# Side-chain preferences at a nanobody interface with transcription elongation factor 1 homolog

A loop proline marks this site on transcription elongation factor 1 homolog, offering a ring to pack against and a backbone carbonyl to accept hydrogen bonds. Beside it runs a helix bearing both nonpolar and acidic side chains. All structures and outcomes here are computed predictions, with no experimental measurements behind them.

Target sequence: MQYCTDLTTNKALLSDPMARRKSKRKPPPKKKMTGNLDTQFTCPFCNHEKSCDVKMERTRNTGIISCSVCLEEFQTPITYLSEPVDVYSDWIDACEAANQ

Starting nanobody (VHH): QVQLQESGGGLVQAGGSLRLSCAASRSDFLILGMNWYRQPPGMQRELVATISYRGSTYYADSVKGRFTISRDRARNTVYLQMNSLKPEDTGVYYCNANIRDRETRELNDYWGQGTQVTVSS

Backbone model:
């Protein structure tokens, strides 16, 4: 049994891991776009894999990350160079400081 | 280069206890969350216990009350205390953890090589 719930609306988007490891010698393929559904972030509170969604609110210079399973969330300032992984990394840094 | 290293397995009689440990092979890598899985003979691998980086725990119903997952943050080590062992607890126990390189902030998932636990009746 997985953690508390595996059933999440998780944006109701089609998850498609096939975009990895493309083969050689083919006609130019159409781009495969899965968006942020492929983020691989494990929640530091419940340890559920691939449960954390990042929202980059660039007009407000704010990154927001939340777990779809346990609903813990975190936000941090971002710049135009920031990526979702930077928001997650800031969350882990905050958790590390709190664990001291 | 970093590896997860399990230890503490072995042969024990029913009703006995064992304590498994899982640690990263290099101190510059931080264990975040960790899972213990087991693979009984002839069966597929199953989740046994979980501890998150913040310390929340979860246990499979079959081990609740008998197994305790814990961590020692100073030693960067996670433990599985297994009490009141039964023959059906026999299997290879694997640790699986999300690990962070403290310098680069890179994240990777790792599996240990496994440690055999055998509970005789």
């Amino acid at each position: 049994m997985q953690y508390c719930t595996d059933l999440t609306t998780n944006k109701a988007l089609l998850s498609d891991p096939m975009a990895r490891r493309k083969s050689k010698r083919k006609p130019p393929p159409k781009k495969k776009m899965t968006g942020n559904l492929d983020t691989q972030f494990t929640c530091p509170f419940c340890n559920h894999e691939k449960s954390c969604d990042v929202k980059m609110e660039r007009t407000r210079n704010t990154g927001i990350i939340s777990c779809s399973v346990c609903l813990e969330e975190f936000q941090t300032p971002i710049t135009y160079l920031s990526e979702p992984v930077d928001v997650y990394s800031d969350w882990i840094d905050a958790c590390e400081a709190a664990n001291q | 280069q970093v590896q997860l290293q399990e230890s503490g397995g072995g042969l024990v009689q029913a009703g006995g206890s064992l304590r498994l440990s899982c640690a990263a092979s290099r101190s510059d890598f931080l264990i975040l969350g960790m899972n213990w899985y087991r693979q009984p003979p002839g069966m597929q691998r199953e989740l046994v216990a979980t501890i998150s980086y913040r310390g929340s725990t979860y246990y499979a119903d079959s081990v609740k009350g008998r197994f305790t997952i814990s961590r020692d943050r100073a030693r960067n080590t996670v433990y599985l205390q297994m009490n009141s062992l039964k023959p059906e607890d026999t299997g290879v126990y694997y640790c699986n953890a999300n690990i962070r390189d403290r310098e680069t902030r890179e994240l990777n998932d790792y599996w240990g090589q496994g440690t055999q636990v055998t509970v005789s009746s």

Numbering is sequential along each chain and follows no antibody scheme. At the start, the binder's CDR2 lies against the target loop from P44 to N47, while CDR3 meets the helix between target Y88 and E96. Substitutions are always in the binder. Each mutant is made from, and compared with, the best design so far, called the reference.

## CDR2 and CDR1 between loop and helix

The first mutant is Y53E/S56I. Binder Y53 rests against target P44, C95 and E96, and binder S56 hydrogen-bonds to the backbone of target F45. The predicted verdict is a greatly impaired binder, with no reliable pose. A carboxylate may be unwelcome beside target E96, and isoleucine lacks serine's hydroxyl, but the two effects cannot be separated.

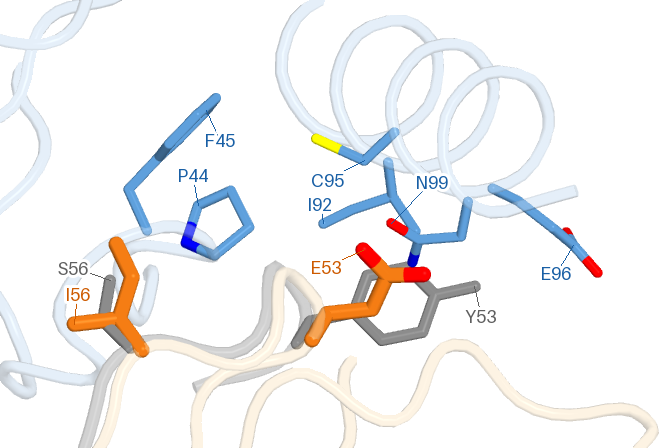
Y53E/S56I laid onto the earlier pose near target P44, F45 and E96, with old side chains gray, new ones orange and target residues blue. In every panel, a dashed line is a polar contact in that particular model; a bond that most other predictions lack is treated as absent in the text.

L30I alters a CDR1 leucine that only grazes target E96. Against the reference, this mutant loses heavily on predicted affinity. It has no dependable placement, a result that so marginal a contact does not explain.

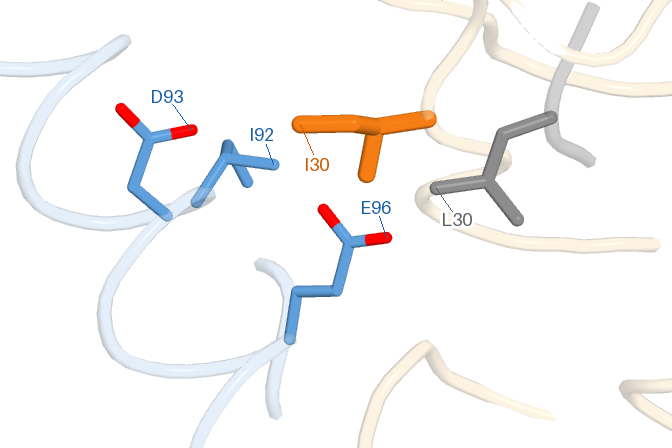
L30I laid onto the earlier pose beside target I92, D93 and E96.

## CDR3 along the helix

R100F replaces an arginine that forms a salt bridge with target D93, touches I92 and hydrogen-bonds to the S89 backbone. With R100F, predicted affinity rises, and the mutant becomes the reference. In a shifted pose, the ring lies against target V85, Y88 and S89, while binder R102 picks up the bridge to D93. The likely benefit is that nonpolar helix surface is covered while the acid keeps a partner.

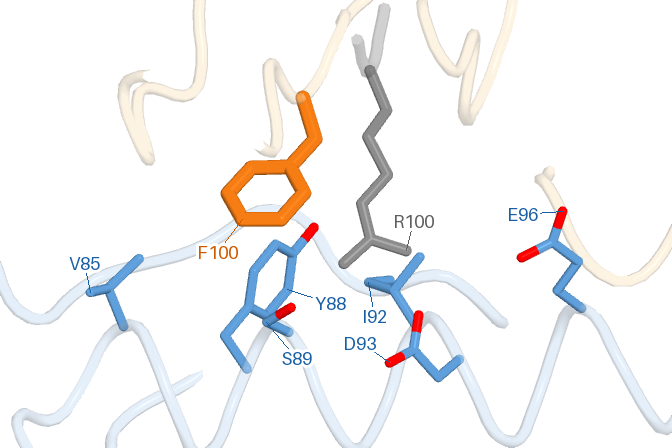
R100F with target V85, Y88, S89, I92 and D93.

R102L/D109L removes two CDR3 charges: R102 pairs with target D93 and E96, whereas D109 sits near the like charge of target E49. The computed verdict is a severely impaired binder, without a credible pose. Losing the salt bridges may cost more than any relief of repulsion returns.

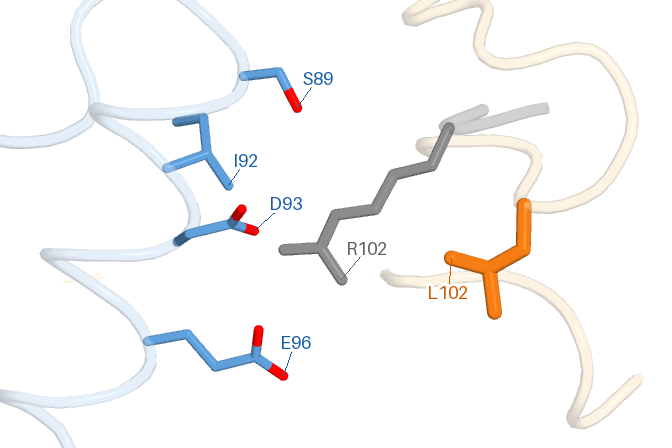
R102L laid onto the earlier pose near target D93 and E96.

F100L exchanges the ring that covers target V85, Y88 and S89 for a smaller aliphatic group. Against the reference, the mutant loses by a wide margin on modelled affinity. No reliable pose emerges, suggesting that hydrophobicity alone is insufficient and that the ring's size or flatness matters.

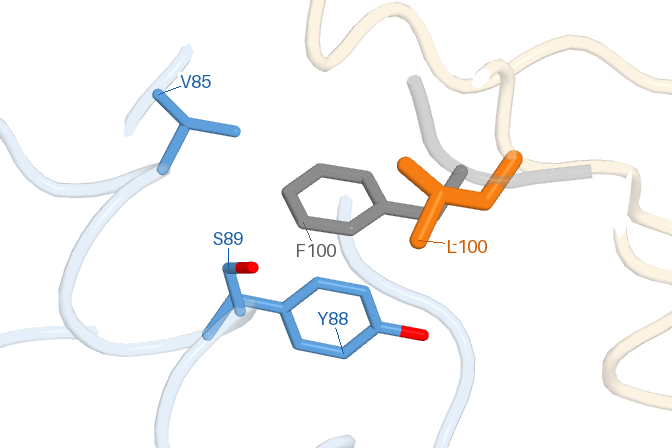
F100L beside target V85, Y88 and S89.

Y53Q/F100R puts glutamine in place of the tyrosine on target P44, C95 and E96, and restores arginine in place of the phenylalanine on the helix. With both, expected affinity falls steeply, and the binding geometry becomes uncertain. The reversion undoes an earlier gain, but the starting design docks with arginine there, so the polar glutamine probably adds to the loss.

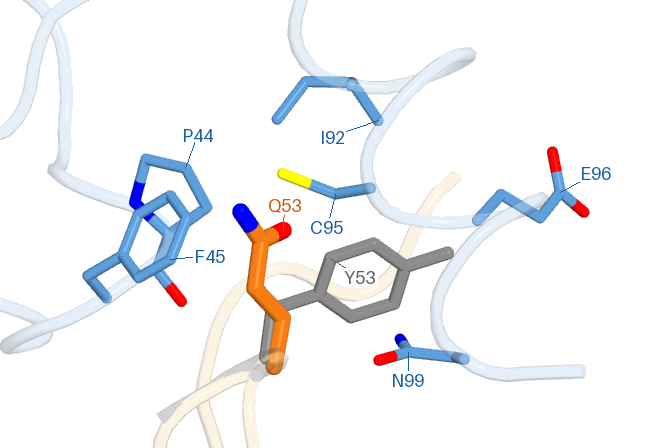
Y53Q laid onto the earlier pose near target P44, C95 and E96.

R105M changes an arginine that, in the current reference, bridges to target E83 and D86 and leans on V85. The prediction is a strongly impaired binder. Methionine keeps the V85 contact in a shifted pose but forms neither salt bridge, which points to positive charge as the valuable feature here.

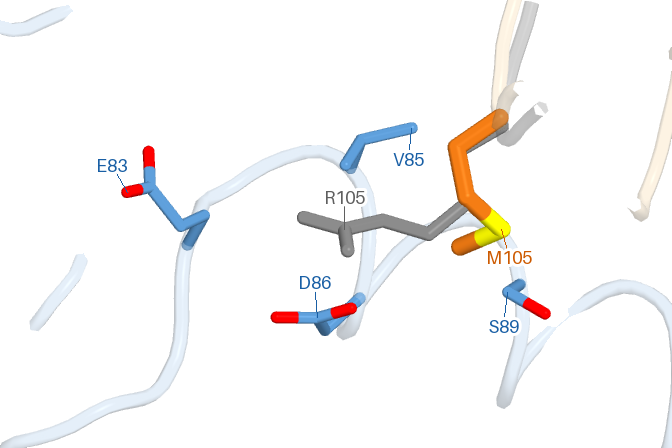
R105M with target E83, V85 and D86.

## The target loop from F41 to N47

N35Y/L107W enlarges two side chains. In CDR1, N35 hydrogen-bonds to target N47; in CDR3, L107 nestles against target F41, T42 and Y88. Against the reference, the mutant loses badly on predicted affinity and cannot be placed with confidence. Either aromatic group could crowd the loop.

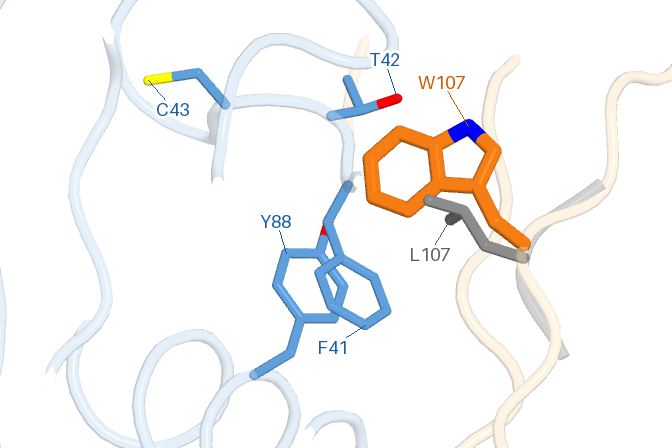
L107W laid onto the earlier pose by target F41, T42 and Y88.

N35Y/R54F combines the same CDR1 substitution with replacement of an arginine that lies along target P44, F45 and C95 and hydrogen-bonds to N99. With this pair, computed affinity falls sharply, leaving no trustworthy pose. N35Y is a shared suspect in these two mutants, although it is never tested alone.

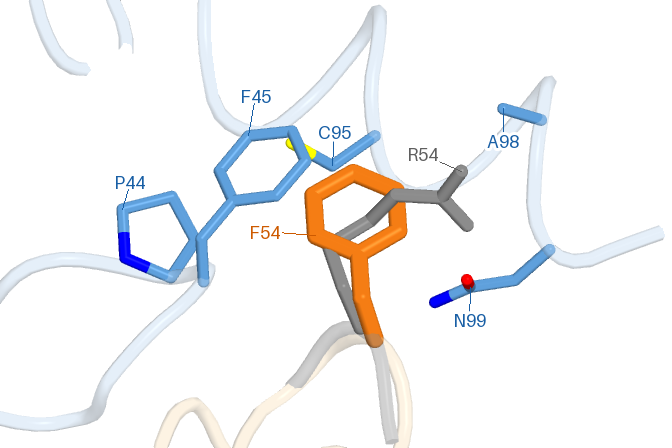
R54F laid onto the earlier pose near target P44, F45, C95 and N99.

Y53L/L107E/N108Y alters the tyrosine on target P44, C95 and E96, the leucine on target F41, T42 and Y88, and a CDR3 asparagine with no steady contact. The predicted verdict is an improved binder, and all three substitutions carry forward. Binder L53 keeps the backbone hydrogen bonds to target P44 and N99 and trades contact with E96 for I92, plausibly a better match for leucine. Binder E107 hydrogen-bonds to the side chain and backbone of target T42, while binder Y108 finds no lasting partner. As the pose shifts, binder N98 moves from target T42 to N47, and binder L30 settles on target E96. The credit belongs to the combination.

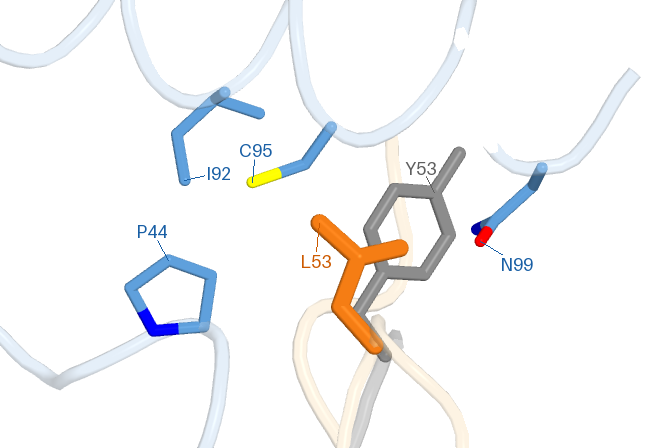
Y53L with target P44, I92, C95 and N99, the old binder laid onto the new pose.

S56T adds a methyl group to the serine that bonds to the backbone of target F45. Against the reference, the mutant roughly ties on predicted affinity and is not retained. Threonine makes the same hydrogen bond despite a shift in pose, so the methyl appears to add little.

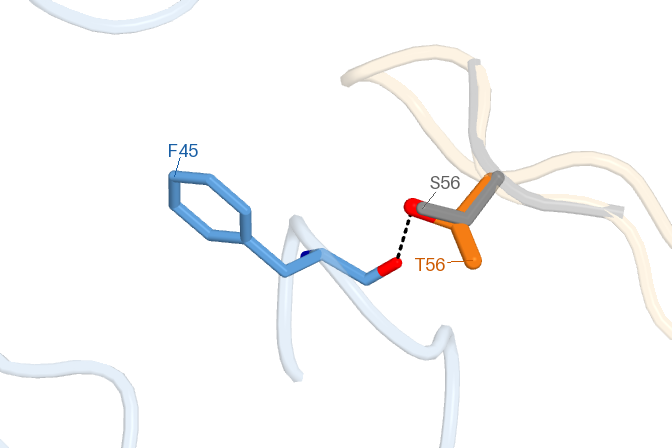
S56T beside target F45.

## CDR2 and its neighbors

L53W/Y58H/I99M changes the leucine among target P44, I92 and C95, a CDR2 tyrosine on target C46, and a CDR3 isoleucine without a stable target contact. With these substitutions, modelled affinity falls a long way, and no convincing pose remains. Tryptophan may be too bulky between loop and helix, though the other changes could contribute.

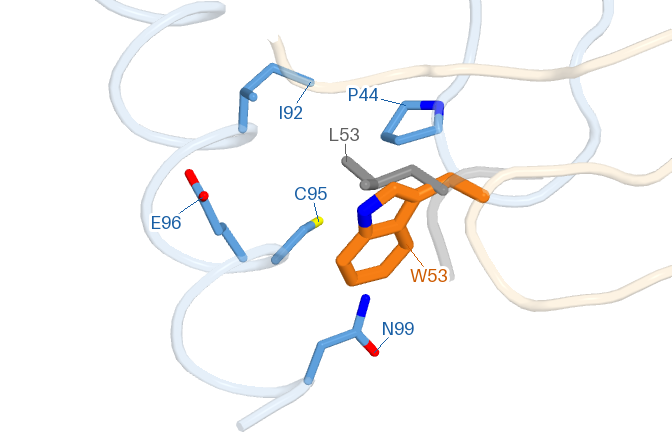
L53W among target P44, I92, C95 and E96.

L32E/R54L/Y58Q replaces a CDR1 leucine touching target I92, the arginine bonded to target N99, and the tyrosine on target C46. The computed verdict is an impaired binder. Binder E32 gains a hydrogen bond to target Y88, but binder L54 makes none to N99, and Q58 scarcely reaches target C46. The shifted pose also breaks the bond from binder S56 to target F45. These losses probably outweigh the gain.

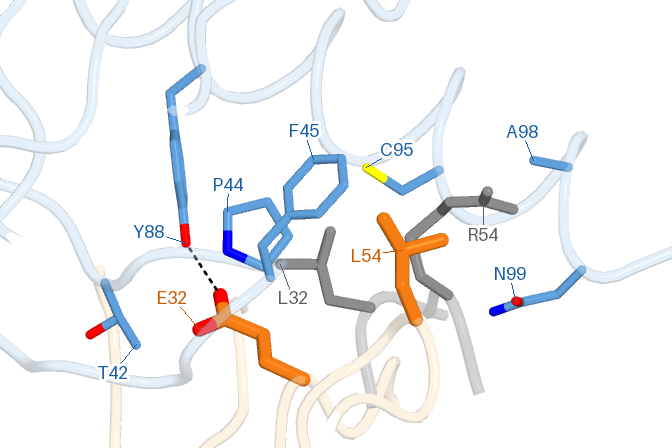
R54L and L32E with target P44, F45, Y88, C95 and N99.

S52D/S56R/E107I affects hydrogen bonds along the target loop: those from binder S52 to the P44 and F45 backbone, from binder S56 to F45, and from binder E107 to T42. Against the reference, the mutant loses greatly on expected affinity and lacks a well-defined pose. Small hydroxyl groups likely fit against this backbone better than charged ones, and isoleucine cannot replace the glutamate's bonds.

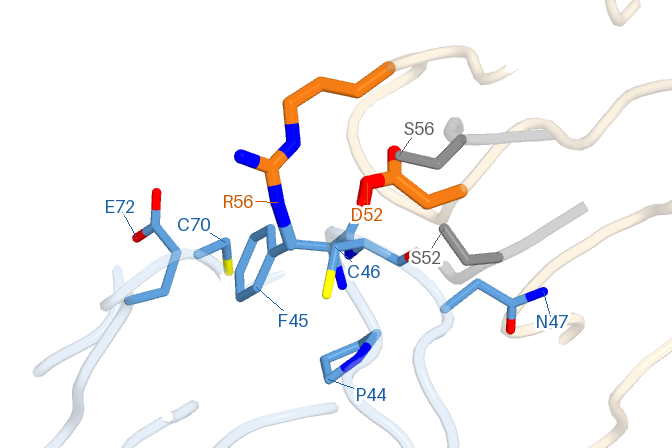
S52D and S56R near target P44, F45, C46 and N47.

## Around target N47, T42 and the acidic edges

L30I/N98G alters a leucine that now contacts target I92 and E96, and removes the CDR3 side chain bonded to target N47. With the pair, predicted affinity rises, making this the reference. The pose shifts, binder I30 keeps both helix contacts, and G98 has no steady partner, so the contacts do not explain the gain. Since L30I alone fares very poorly in the starting design, its effect may depend on its surroundings, or glycine may let CDR3 settle more favorably.

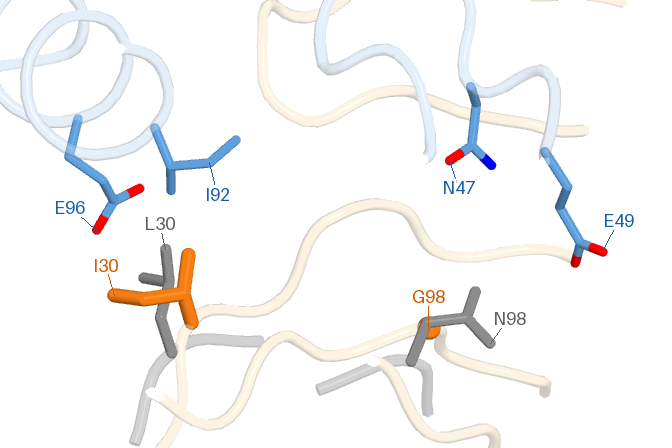
L30I/N98G with target N47, E49, I92 and E96.

G33A/L53S enlarges a CDR1 glycine that just brushes target N47 and shrinks the leucine on target P44, I92 and C95. The predicted verdict is a much impaired binder. Serine keeps the backbone hydrogen bonds but no longer reaches target I92 or C95. Alanine presses on target N47, which loses its bond to binder N35. Both lost packing and crowding of the loop are plausible causes.

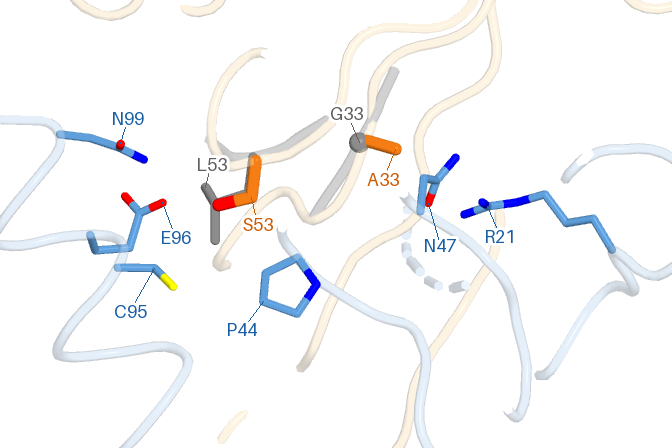
L53S and G33A near target P44, N47 and C95, the old binder laid onto the new pose.

E107L reverts the glutamate that hydrogen-bonds to target T42. Against the reference, the mutant loses on computed affinity. Leucine returns to target F41 and Y88 in a shifted pose, and this isolated change suggests that the polar bonds to T42 are worth more than that nonpolar contact.

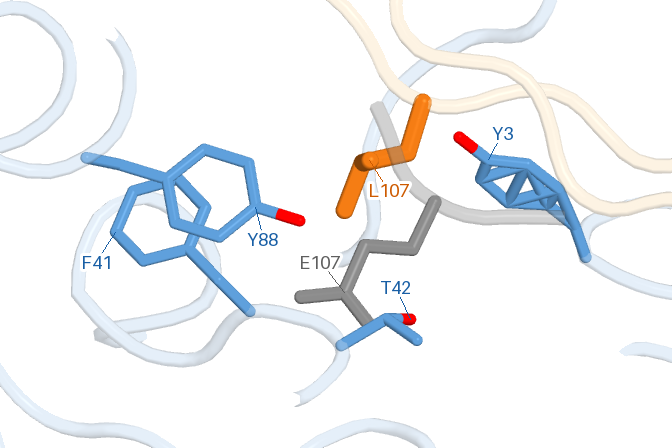
E107L with target F41, T42 and Y88.

D109E lengthens the acidic side chain close to target E49. With D109E, predicted affinity stays about level, and the reference is unchanged. The pose shifts and the glutamate has no steady target contact, so the nearby like charge was probably a small burden at most.

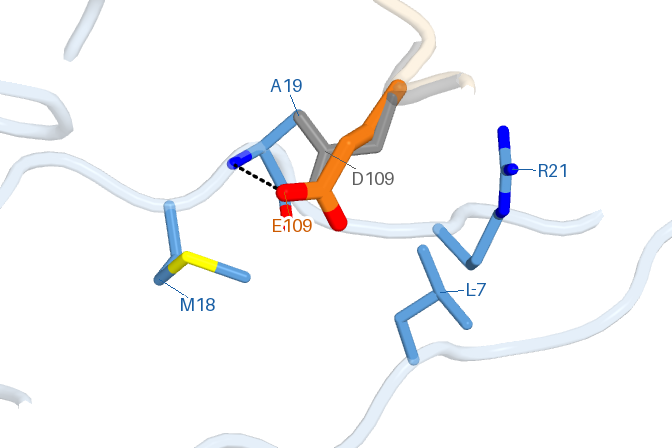
D109E with target M18, A19 and R21, the old binder laid onto the new pose.

G33H/I51F/R105H changes two residues that lightly touch target N47, along with the arginine paired with target E83 and D86. The modelled verdict is a severely impaired binder. Binder H33 bonds to target N47 while binder N35 loses that bond, and F51 makes no lasting contact. Binder H105 still meets target V85 but forms no salt bridges. This echoes R105M, although disturbance around target N47 may also count.

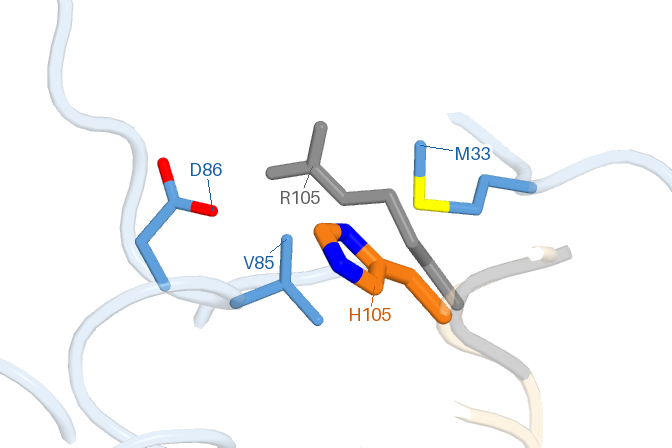
R105H near target V85 and D86, the old binder laid onto the new pose.

## The whole interface

The best design carries L30I/Y53L/N98G/R100F/L107E/N108Y. It is predicted to bind far better than the starting nanobody, with moderate confidence in the modelled interface.

Final sequence: QVQLQESGGGLVQAGGSLRLSCAASRSDFIILGMNWYRQPPGMQRELVATISLRGSTYYADSVKGRFTISRDRARNTVYLQMNSLKPEDTGVYYCNAGIFDRETREEYDYWGQGTQVTVSS

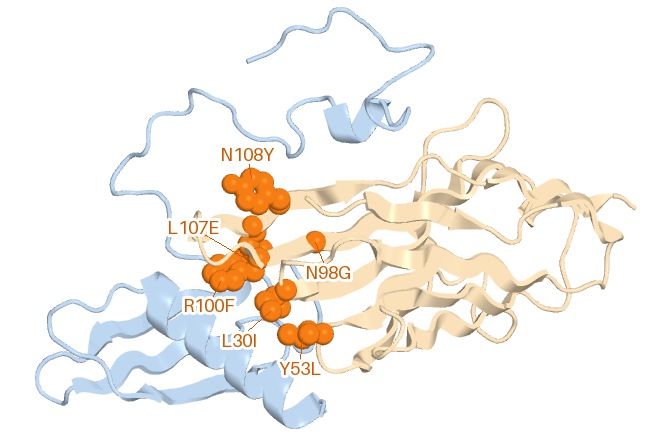
The final complex, with the target pale blue, the binder pale orange and side chains that differ from the start as orange spheres.

Along the target helix, the predictions favor phenylalanine at binder position 100, over V85, Y88 and S89, and arginine at 105, paired with target E83 and D86. On the loop, they favor glutamate at 107, bonded to target T42. Single substitutions support all three choices, and show that serine or threonine serves at 56.

The remaining preferences rest on combined substitutions and are less certain. The predictions favor binder R102 opposite target D93, leucine at 53 between target P44, I92 and C95, and binder R54 reaching target N99. They also favor keeping binder S52 against the loop backbone and binder N35 and G33 beside target N47, and taking isoleucine at 30 together with glycine at 98. They disfavor removing the positive charges that face the target's acids, placing polar nonaromatic or very bulky side chains at 53, and adding bulk where the binder approaches target N47.